# Nanobody mutations against a Pseudonocardiaceae beta/gamma crystallin

Target, a beta/gamma crystallin from Pseudonocardiaceae (possibly one domain of it): MSFLPKKFAVAAAGAAVLAAVAAAQPAAAATPQMVFYTGAFLTGSKTVADLDTSGQCQNLDPVAWSAHNPSSEKVEVFYKADCAPGLPGIPNDDRRVTMLAGYYESFRLPALSYRVVD

Starting nanobody (VHH): QVQLQESGGGLEQAGDSLRLSCAASGLTFRNVAIGWFRQAPGKEREFVAYIRLSDGFTYYTNSVKGRFTISRDNAKNTVYLQMNSLKPEDTAVYYCARPVRTEDGSRTEPKYYWGQGTQVTVSS

Co-folded model of the target and the binder:
Amino acid sequence: MSFLPKKFAVAAAGAAVLAAVAAAQPAAAATPQMVFYTGAFLTGSKTVADLDTSGQCQNLDPVAWSAHNPSSEKVEVFYKADCAPGLPGIPNDDRRVTMLAGYYESFRLPALSYRVVD
Amino acid sequence: QVQLQESGGGLEQAGDSLRLSCAASGLTFRNVAIGWFRQAPGKEREFVAYIRLSDGFTYYTNSVKGRFTISRDNAKNTVYLQMNSLKPEDTAVYYCARPVRTEDGSRTEPKYYWGQGTQVTVSS
């Protein structure tokens, strides 16, 4: 159910006017974004990353030492590529940092990947 | 709102020590970090160190590692910067800062709450 936003609605050829039904499409939601930084404490070079709300893992380049989450999404940030978990029970081996909407974080280790979570 | 007030700056000789304080009010108790920046005359403000208030994790820029120690007193909502082995190059206005939380997906620039600053001068 969709409606072409283009003007042209070229007047329907006479016979078909009876059944023309236009449906408004909802406005596309803006892609939510995450902001990563190469320095601690939101310093250094910035990467503005589009979030994949399906929860697919996204890798970072360059690696990040801090981030803030201006989106409404919950984001897990990993110290391994491919959202790989760390080893359980090893000191300072955090597998991920959960970043709620509006939060910022300065990472203990360079962040390498992230994903949206429910 | 968060308010930050630095104190403890002064005139010191090279090799001396000085402790700065950052009194914070209006903080939430979740995952808050307080950091120090400094700005020498004619230079851009540069990052020095931060501490995460929840667990005490610390991080230092290379030029101050081994000489400066950042610490916290959560009961007093105060962060300290102990500056040992001061050098003339440490002369600057020192600011404490806290990043501002944001929930607006259209805003991608970092924003900080800043203190007023405290002057540290180190003479030879």

The site combined target strands, carrying Val35, Lys46, Val48 and Tyr103 to Ser106, with loops bearing Ala40 to Thr43, Pro70 and Arg108. The nanobody's CDR2, CDR3 and framework surrounded target Phe41, while CDR1 met target Tyr104.

All structures and binding effects here are model predictions, not experimental findings. Numbering is sequential along each chain, rather than following an antibody scheme. Every mutation was in the binder, and each candidate was compared with the parent sequence, the best design up to that point.

## Candidate 1

Two CDR3 residues changed: threonine 102 to tyrosine and aspartate 104 to alanine. Thr102 had rested on target Pro70 and shared a backbone hydrogen bond with target Gly102, while Asp104 only grazed Pro70.

The pair was predicted to be damaging and was dropped. Tyr102 kept the backbone bond and met target His68, and Ala104 met target Ser72. Binder Arg101 and Thr108 lost target Tyr104 and Val35, respectively, suggesting that the loop had shifted.

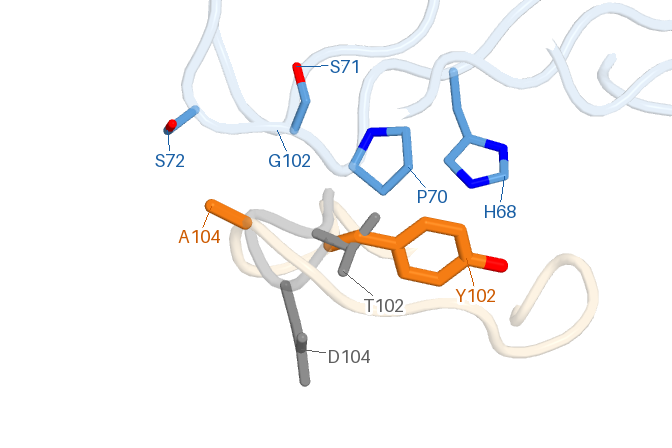
Threonine 102 to tyrosine and aspartate 104 to alanine near target His68, Pro70 and Ser72, with old side chains gray, new ones orange and target residues blue. In every panel, a dashed line is a polar contact in that particular model; the text follows the consensus of the predictions, so the two can differ.

## Candidate 2

In CDR1, the mutation was alanine 33 to glutamate. Ala33 had made a backbone hydrogen bond to target Tyr104.

Computed binding went up sharply, and this became the parent sequence. Glu33 kept that bond, lay against target Phe41, Tyr104 and Ser106, and hydrogen-bonded to Ser106's backbone and side chain. The longer side chain probably filled spare room and satisfied polar partners, outweighing the nearby like charge of target Glu105 and binder Thr102's lost contact with target Pro70.

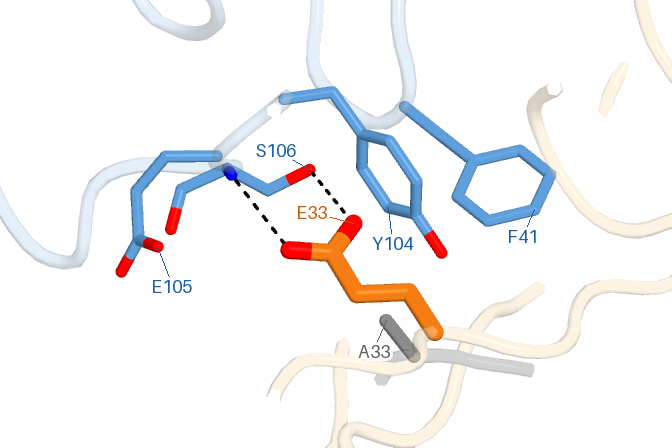
Alanine 33 to glutamate beside target Phe41, Tyr104, Glu105 and Ser106.

## Candidate 3

This candidate combined asparagine 31 to threonine in CDR1 with threonine 108 to asparagine in CDR3. Asn31 had touched target Tyr103. Thr108 had contacted target Val35 and Val48, with a backbone hydrogen bond to target Lys46.

It was far less likely to bind, by the model, and yielded no reliable complex. Polar asparagine may have suited the valines poorly, though either mutation could have been responsible.

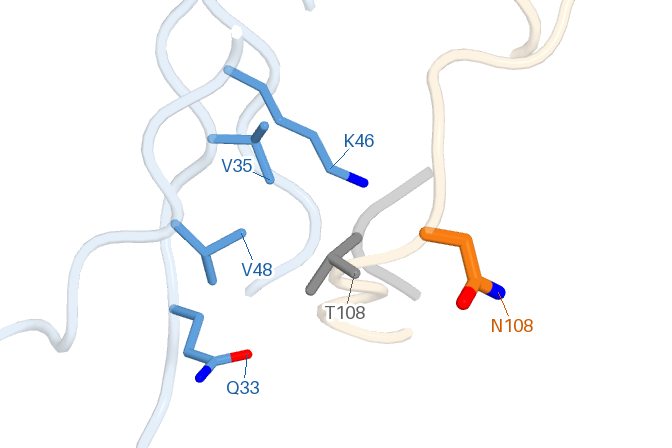
Threonine 108 to asparagine, overlaid on the parent pose near target Val35, Lys46 and Val48.

## Candidate 4

Aspartate 104 to alanine was tested alone. The aspartate had only brushed target Pro70.

The mutation was expected to reduce affinity greatly, and the model could not place the binder with confidence. So faint a contact did not explain this; Asp104 may have helped shape CDR3.

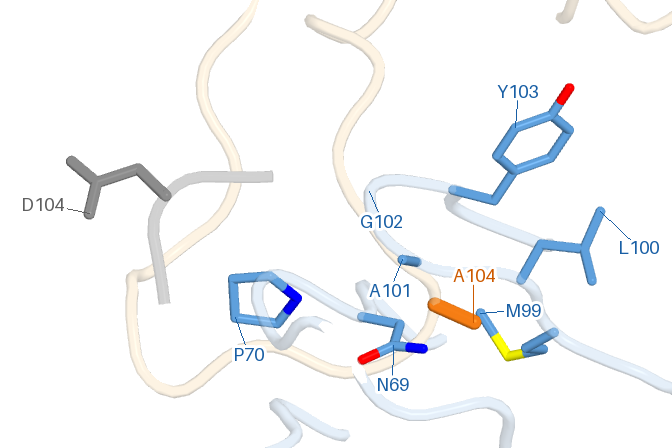
Aspartate 104 to alanine, overlaid on the parent pose near target Asn69, Pro70 and Ala101.

## Candidate 5

Threonine 102 to tyrosine was paired with threonine 108 to leucine. In this parent, Thr102 contacted target His68 and Gly102, and Thr108 contacted target Val35, Val48 and Lys46.

The combination was predicted to be advantageous, and both mutations entered the parent sequence. Tyr102 preserved its position's contacts. Leu108 gave up the Lys46 bond but kept both valines and reached target Gln33. Fuller coverage of this nonpolar patch was a plausible cause, although neither mutation was tested alone.

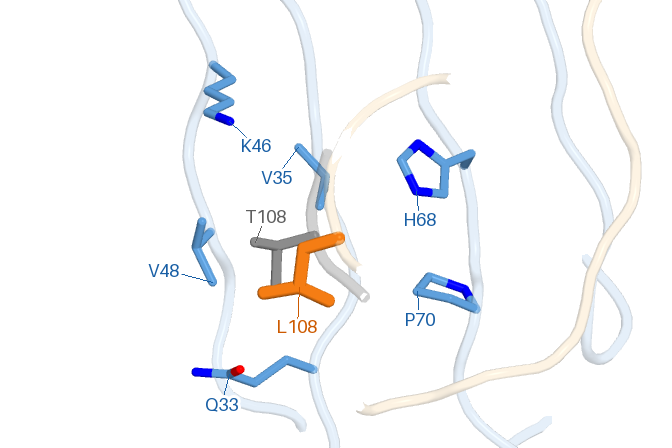
Threonine 108 to leucine near target Gln33, Val35 and Val48.

## Candidate 6

Neighbouring CDR3 acids were replaced: glutamate 103 to arginine and aspartate 104 to alanine. Glu103 had lain against target Ala101, and Asp104 now shared a backbone hydrogen bond with target Pro70.

Computed binding fell steeply. Arg103 scarcely reached Pro70, and Ala104 touched target Ser72 without the backbone bond. Given candidate 4, losing the aspartate may have been enough.

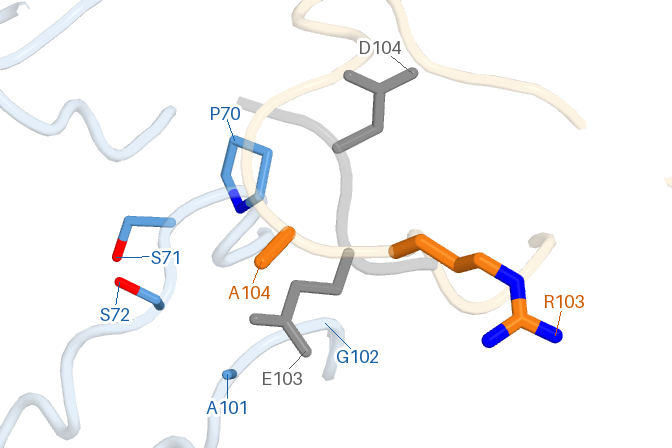
Glutamate 103 to arginine and aspartate 104 to alanine near target Pro70, Ser72 and Ala101.

## Candidate 7

The mutations were isoleucine 34 to leucine in CDR1 and leucine 108 to lysine. Ile34 had made marginal contact with target Phe41, whereas Leu108 covered target Gln33, Val35 and Val48.

The model judged this candidate much less likely to bind and found no dependable arrangement. A charge against the valines may have been costly, or Leu34 may have disturbed the nanobody's core.

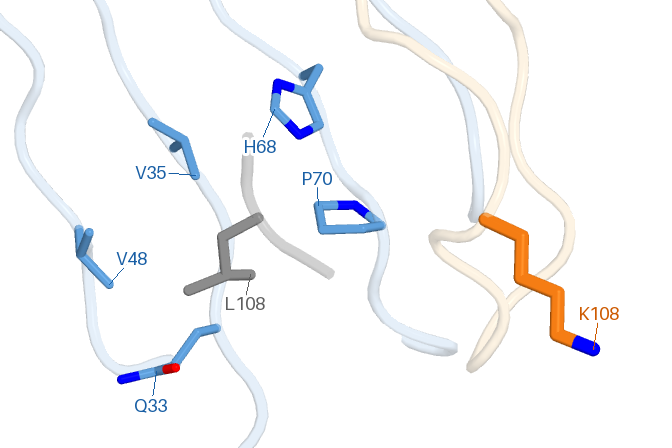
Leucine 108 to lysine, overlaid on the parent pose near target Gln33, Val35 and Val48.

## Candidate 8

CDR1 received valine 32 to tyrosine. Val32 had just skimmed target Tyr104.

The mutation was predicted to be tolerated, with no clear gain, so the parent stayed. Tyr32 made the same faint contact, suggesting that its ring added little to the interface.

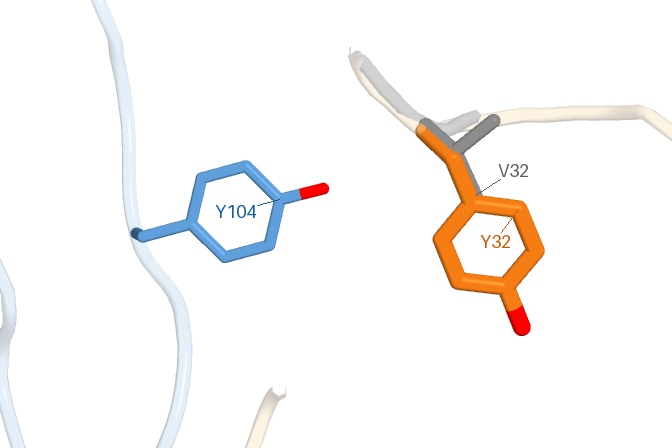
Valine 32 to tyrosine beside target Tyr104.

## Candidate 9

Aspartate 104 to proline came with tyrosine 112 to leucine, both in CDR3. Asp104 had bonded to target Pro70's backbone. Tyr112 had leaned on target Phe41 and hydrogen-bonded to the backbone of target Phe41 and Leu42.

A large reduction in affinity was expected. Pro104 met target Ser72 and Ala101 without the Pro70 bond, and Leu112 held no lasting contact. Binder Arg101 and Glu103 also lost target Tyr104 and Ala101, respectively. Proline lacks a backbone NH and leucine a hydroxyl, so both probably removed anchors.

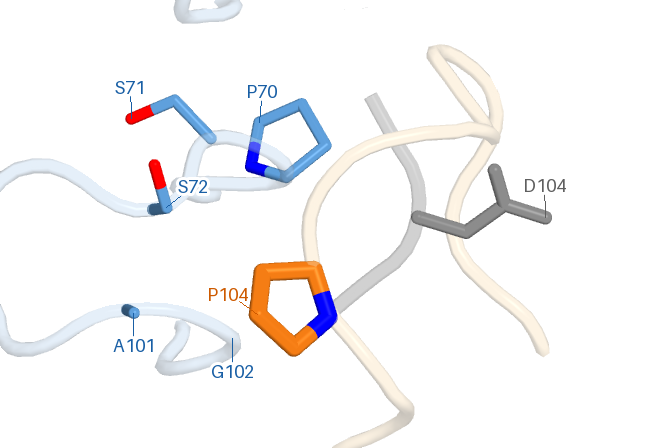
Aspartate 104 to proline near target Pro70, Ser72 and Ala101.

## Candidate 10

Glutamate 103 to aspartate accompanied leucine 108 to isoleucine. Glu103 had contacted target Ala101, and Leu108 target Gln33, Val35 and Val48.

Computed binding went down. Asp103 kept Ala101, but Ile108 left its patch and only grazed target Lys46. Binder Lys111 gained target Leu42, while binder Glu109 lost its Lys46 salt bridge, Pro110 lost target Tyr37 and Arg101 lost target Tyr104. Isoleucine's branching near the backbone may have displaced the loop.

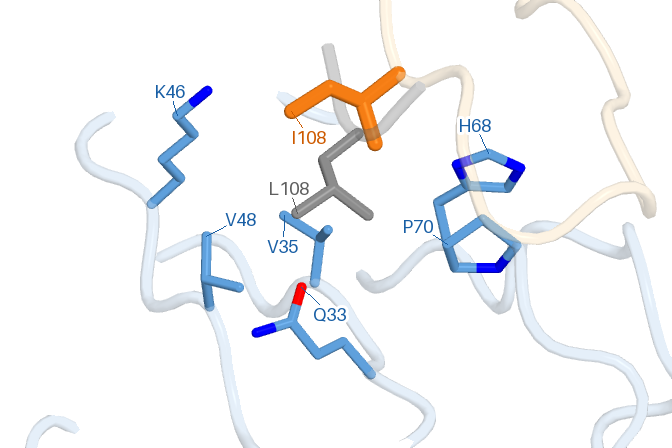
Leucine 108 to isoleucine near target Val35, Lys46 and Val48.

## Candidate 11

Glycine 35 to isoleucine, in CDR1, was combined with leucine 108 to isoleucine. Gly35 had sat at the fringe of target Phe41, and Leu108 on target Gln33, Val35 and Val48.

These mutations were predicted to be severely damaging, and no trustworthy complex emerged. Bulk at position 35 may have crowded Phe41, compounding any cost of Ile108.

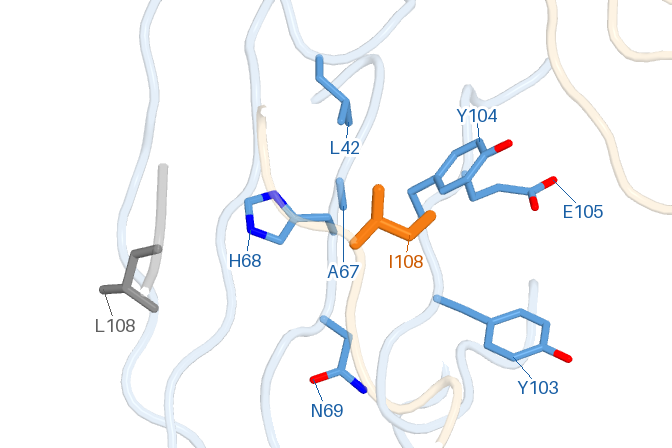
Leucine 108 to isoleucine, overlaid on the parent pose, with target Leu42, His68 and Tyr104.

## Candidate 12

Glutamate 103 to arginine was tested alone, at the residue touching target Ala101.

Predicted affinity was essentially unchanged, and the parent was retained. Arg103 contacted target Ser71, Ser72 and Ala101, while binder Gly105 lost a backbone bond to target Pro70. Charge here seemed unimportant, which pointed to Ala104 as the main liability in candidate 6.

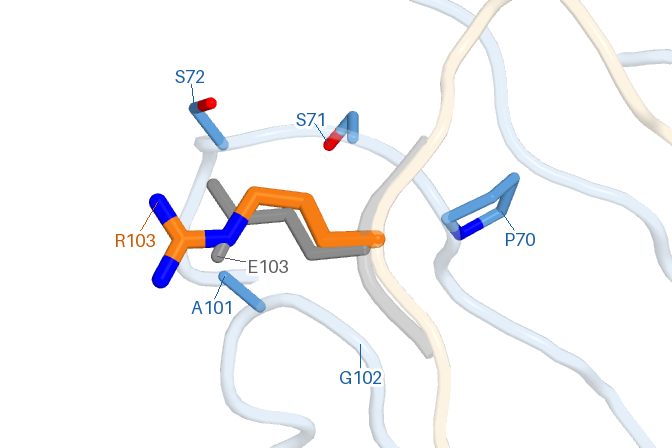
Glutamate 103 to arginine near target Ser71, Ser72 and Ala101.

## Candidate 13

CDR2 carried tyrosine 50 to phenylalanine and tyrosine 59 to leucine. Both tyrosines had contacted target Ala40, and Tyr50 also met target Phe41 and Ser106.

By the model, binding became far less likely, with no credible placement of the nanobody. Losing Tyr50's hydroxyl or Tyr59's ring may have loosened the fit around Ala40.

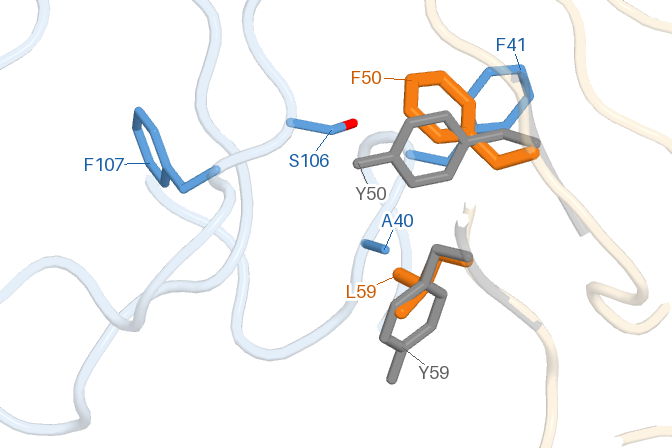
Tyrosine 50 to phenylalanine and tyrosine 59 to leucine, overlaid on the parent pose near target Ala40, Phe41 and Ser106.

## Candidate 14

Phenylalanine 57 to tyrosine, in CDR2, joined aspartate 104 to alanine. Phe57 had rested against target Arg108, and Asp104 had bonded to target Pro70's backbone.

The pair was expected to reduce affinity. Tyr57 kept Arg108, but Ala104 traded Pro70 for target Ser72. Binder Asn31 gained a backbone bond to target Tyr104, while binder Arg101 lost that residue and Glu103 lost target Ala101. Removing Asp104 was again the likelier cause.

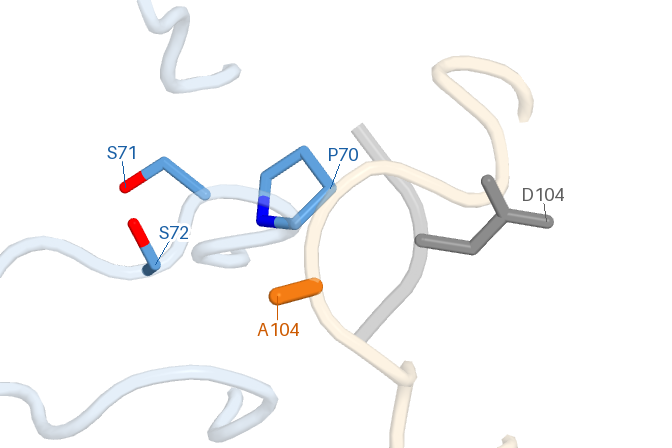
Aspartate 104 to alanine near target Pro70, Ser71 and Ser72.

## Candidate 15

Arginine 52 to lysine was paired with phenylalanine 57 to tyrosine in CDR2. Arg52 had formed a salt bridge with target Glu105 and a hydrogen bond to target Ser106's backbone, close to the like charge of target Arg108, which Phe57 touched.

The mutations were expected to enhance affinity, and both were carried forward. Lys52 kept those interactions and also lay against Arg108, as did Tyr57. The slimmer lysine may have fitted better, but the two contributions were not separated.

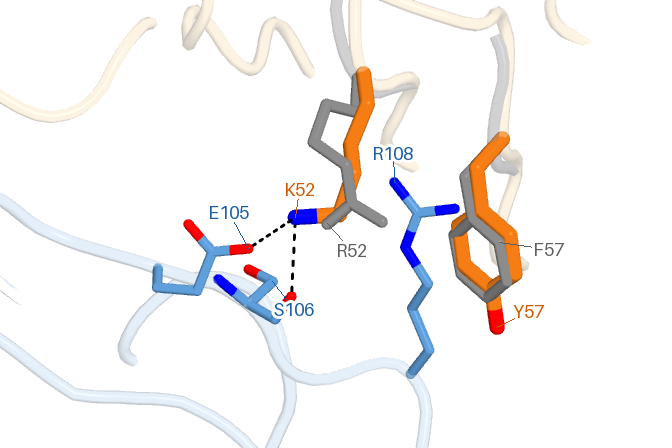
Arginine 52 to lysine and phenylalanine 57 to tyrosine near target Glu105, Ser106 and Arg108.

## Candidate 16

Tyrosine 50 to phenylalanine was combined with lysine 52 to aspartate. Tyr50 had contacted target Ala40, Phe41 and Ser106, and Lys52 target Glu105, Ser106 and Arg108.

Computed binding dropped substantially, and the parent stood. Asp52 formed a salt bridge with Arg108 but lost Glu105, and both new residues lost Ser106. Binder Tyr102, Glu103 and Asp104 also lost interactions with target His68, Ser72 and Pro70, respectively. The new charge pair apparently could not compensate.

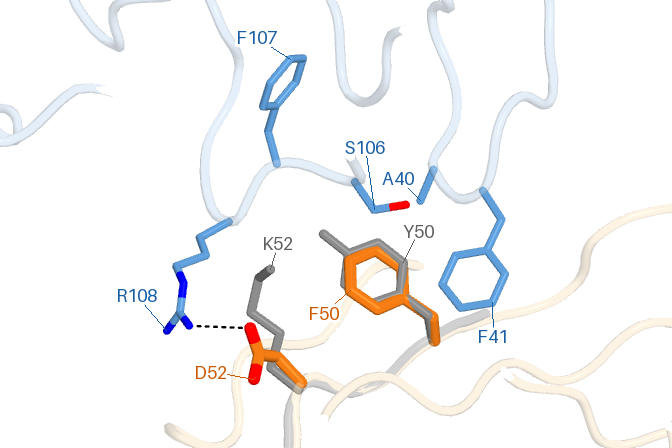
Tyrosine 50 to phenylalanine and lysine 52 to aspartate near target Phe41, Ser106 and Arg108, with the parent overlaid on the new pose.

## What the predictions favor

Candidate 15 was the best design, carrying Glu33, Lys52, Tyr57, Tyr102 and Leu108. Its interface was confidently modelled, and it was predicted to bind far better than the start.

Final sequence: QVQLQESGGGLEQAGDSLRLSCAASGLTFRNVEIGWFRQAPGKEREFVAYIKLSDGYTYYTNSVKGRFTISRDNAKNTVYLQMNSLKPEDTAVYYCARPVRYEDGSRLEPKYYWGQGTQVTVSS

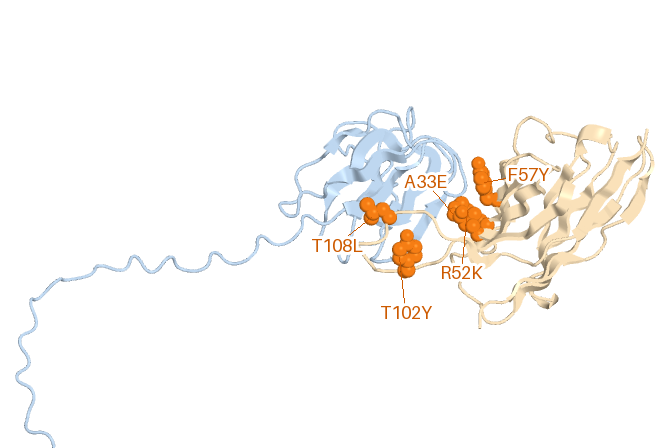
The final complex, with the target pale blue, the binder pale orange and side chains differing from the start as orange spheres.

The predictions favored surrounding target Phe41 with binder Phe37, Phe47, Tyr50, Pro99 and Tyr112, and reaching target Ser106 with glutamate at binder position 33, the clearest single gain. The preferred charge pattern set binder Lys52 against target Glu105, Asp55 against target Arg108, and Glu109 against target Lys46. In CDR3, the model favored leucine at 108 over the target's valines, aspartate at 104, and a backbone bond from Tyr102 to target Gly102. Binder positions 32 and 103 each tolerated a very different side chain.

The clearest thing to avoid was replacing binder Asp104. Designs with asparagine, lysine or isoleucine at 108, bulk at 35, an acid at 52, or substitutions for Tyr50, Tyr59 or Tyr112 also had poorer predicted binding, though each carried a second mutation that may have shared the blame.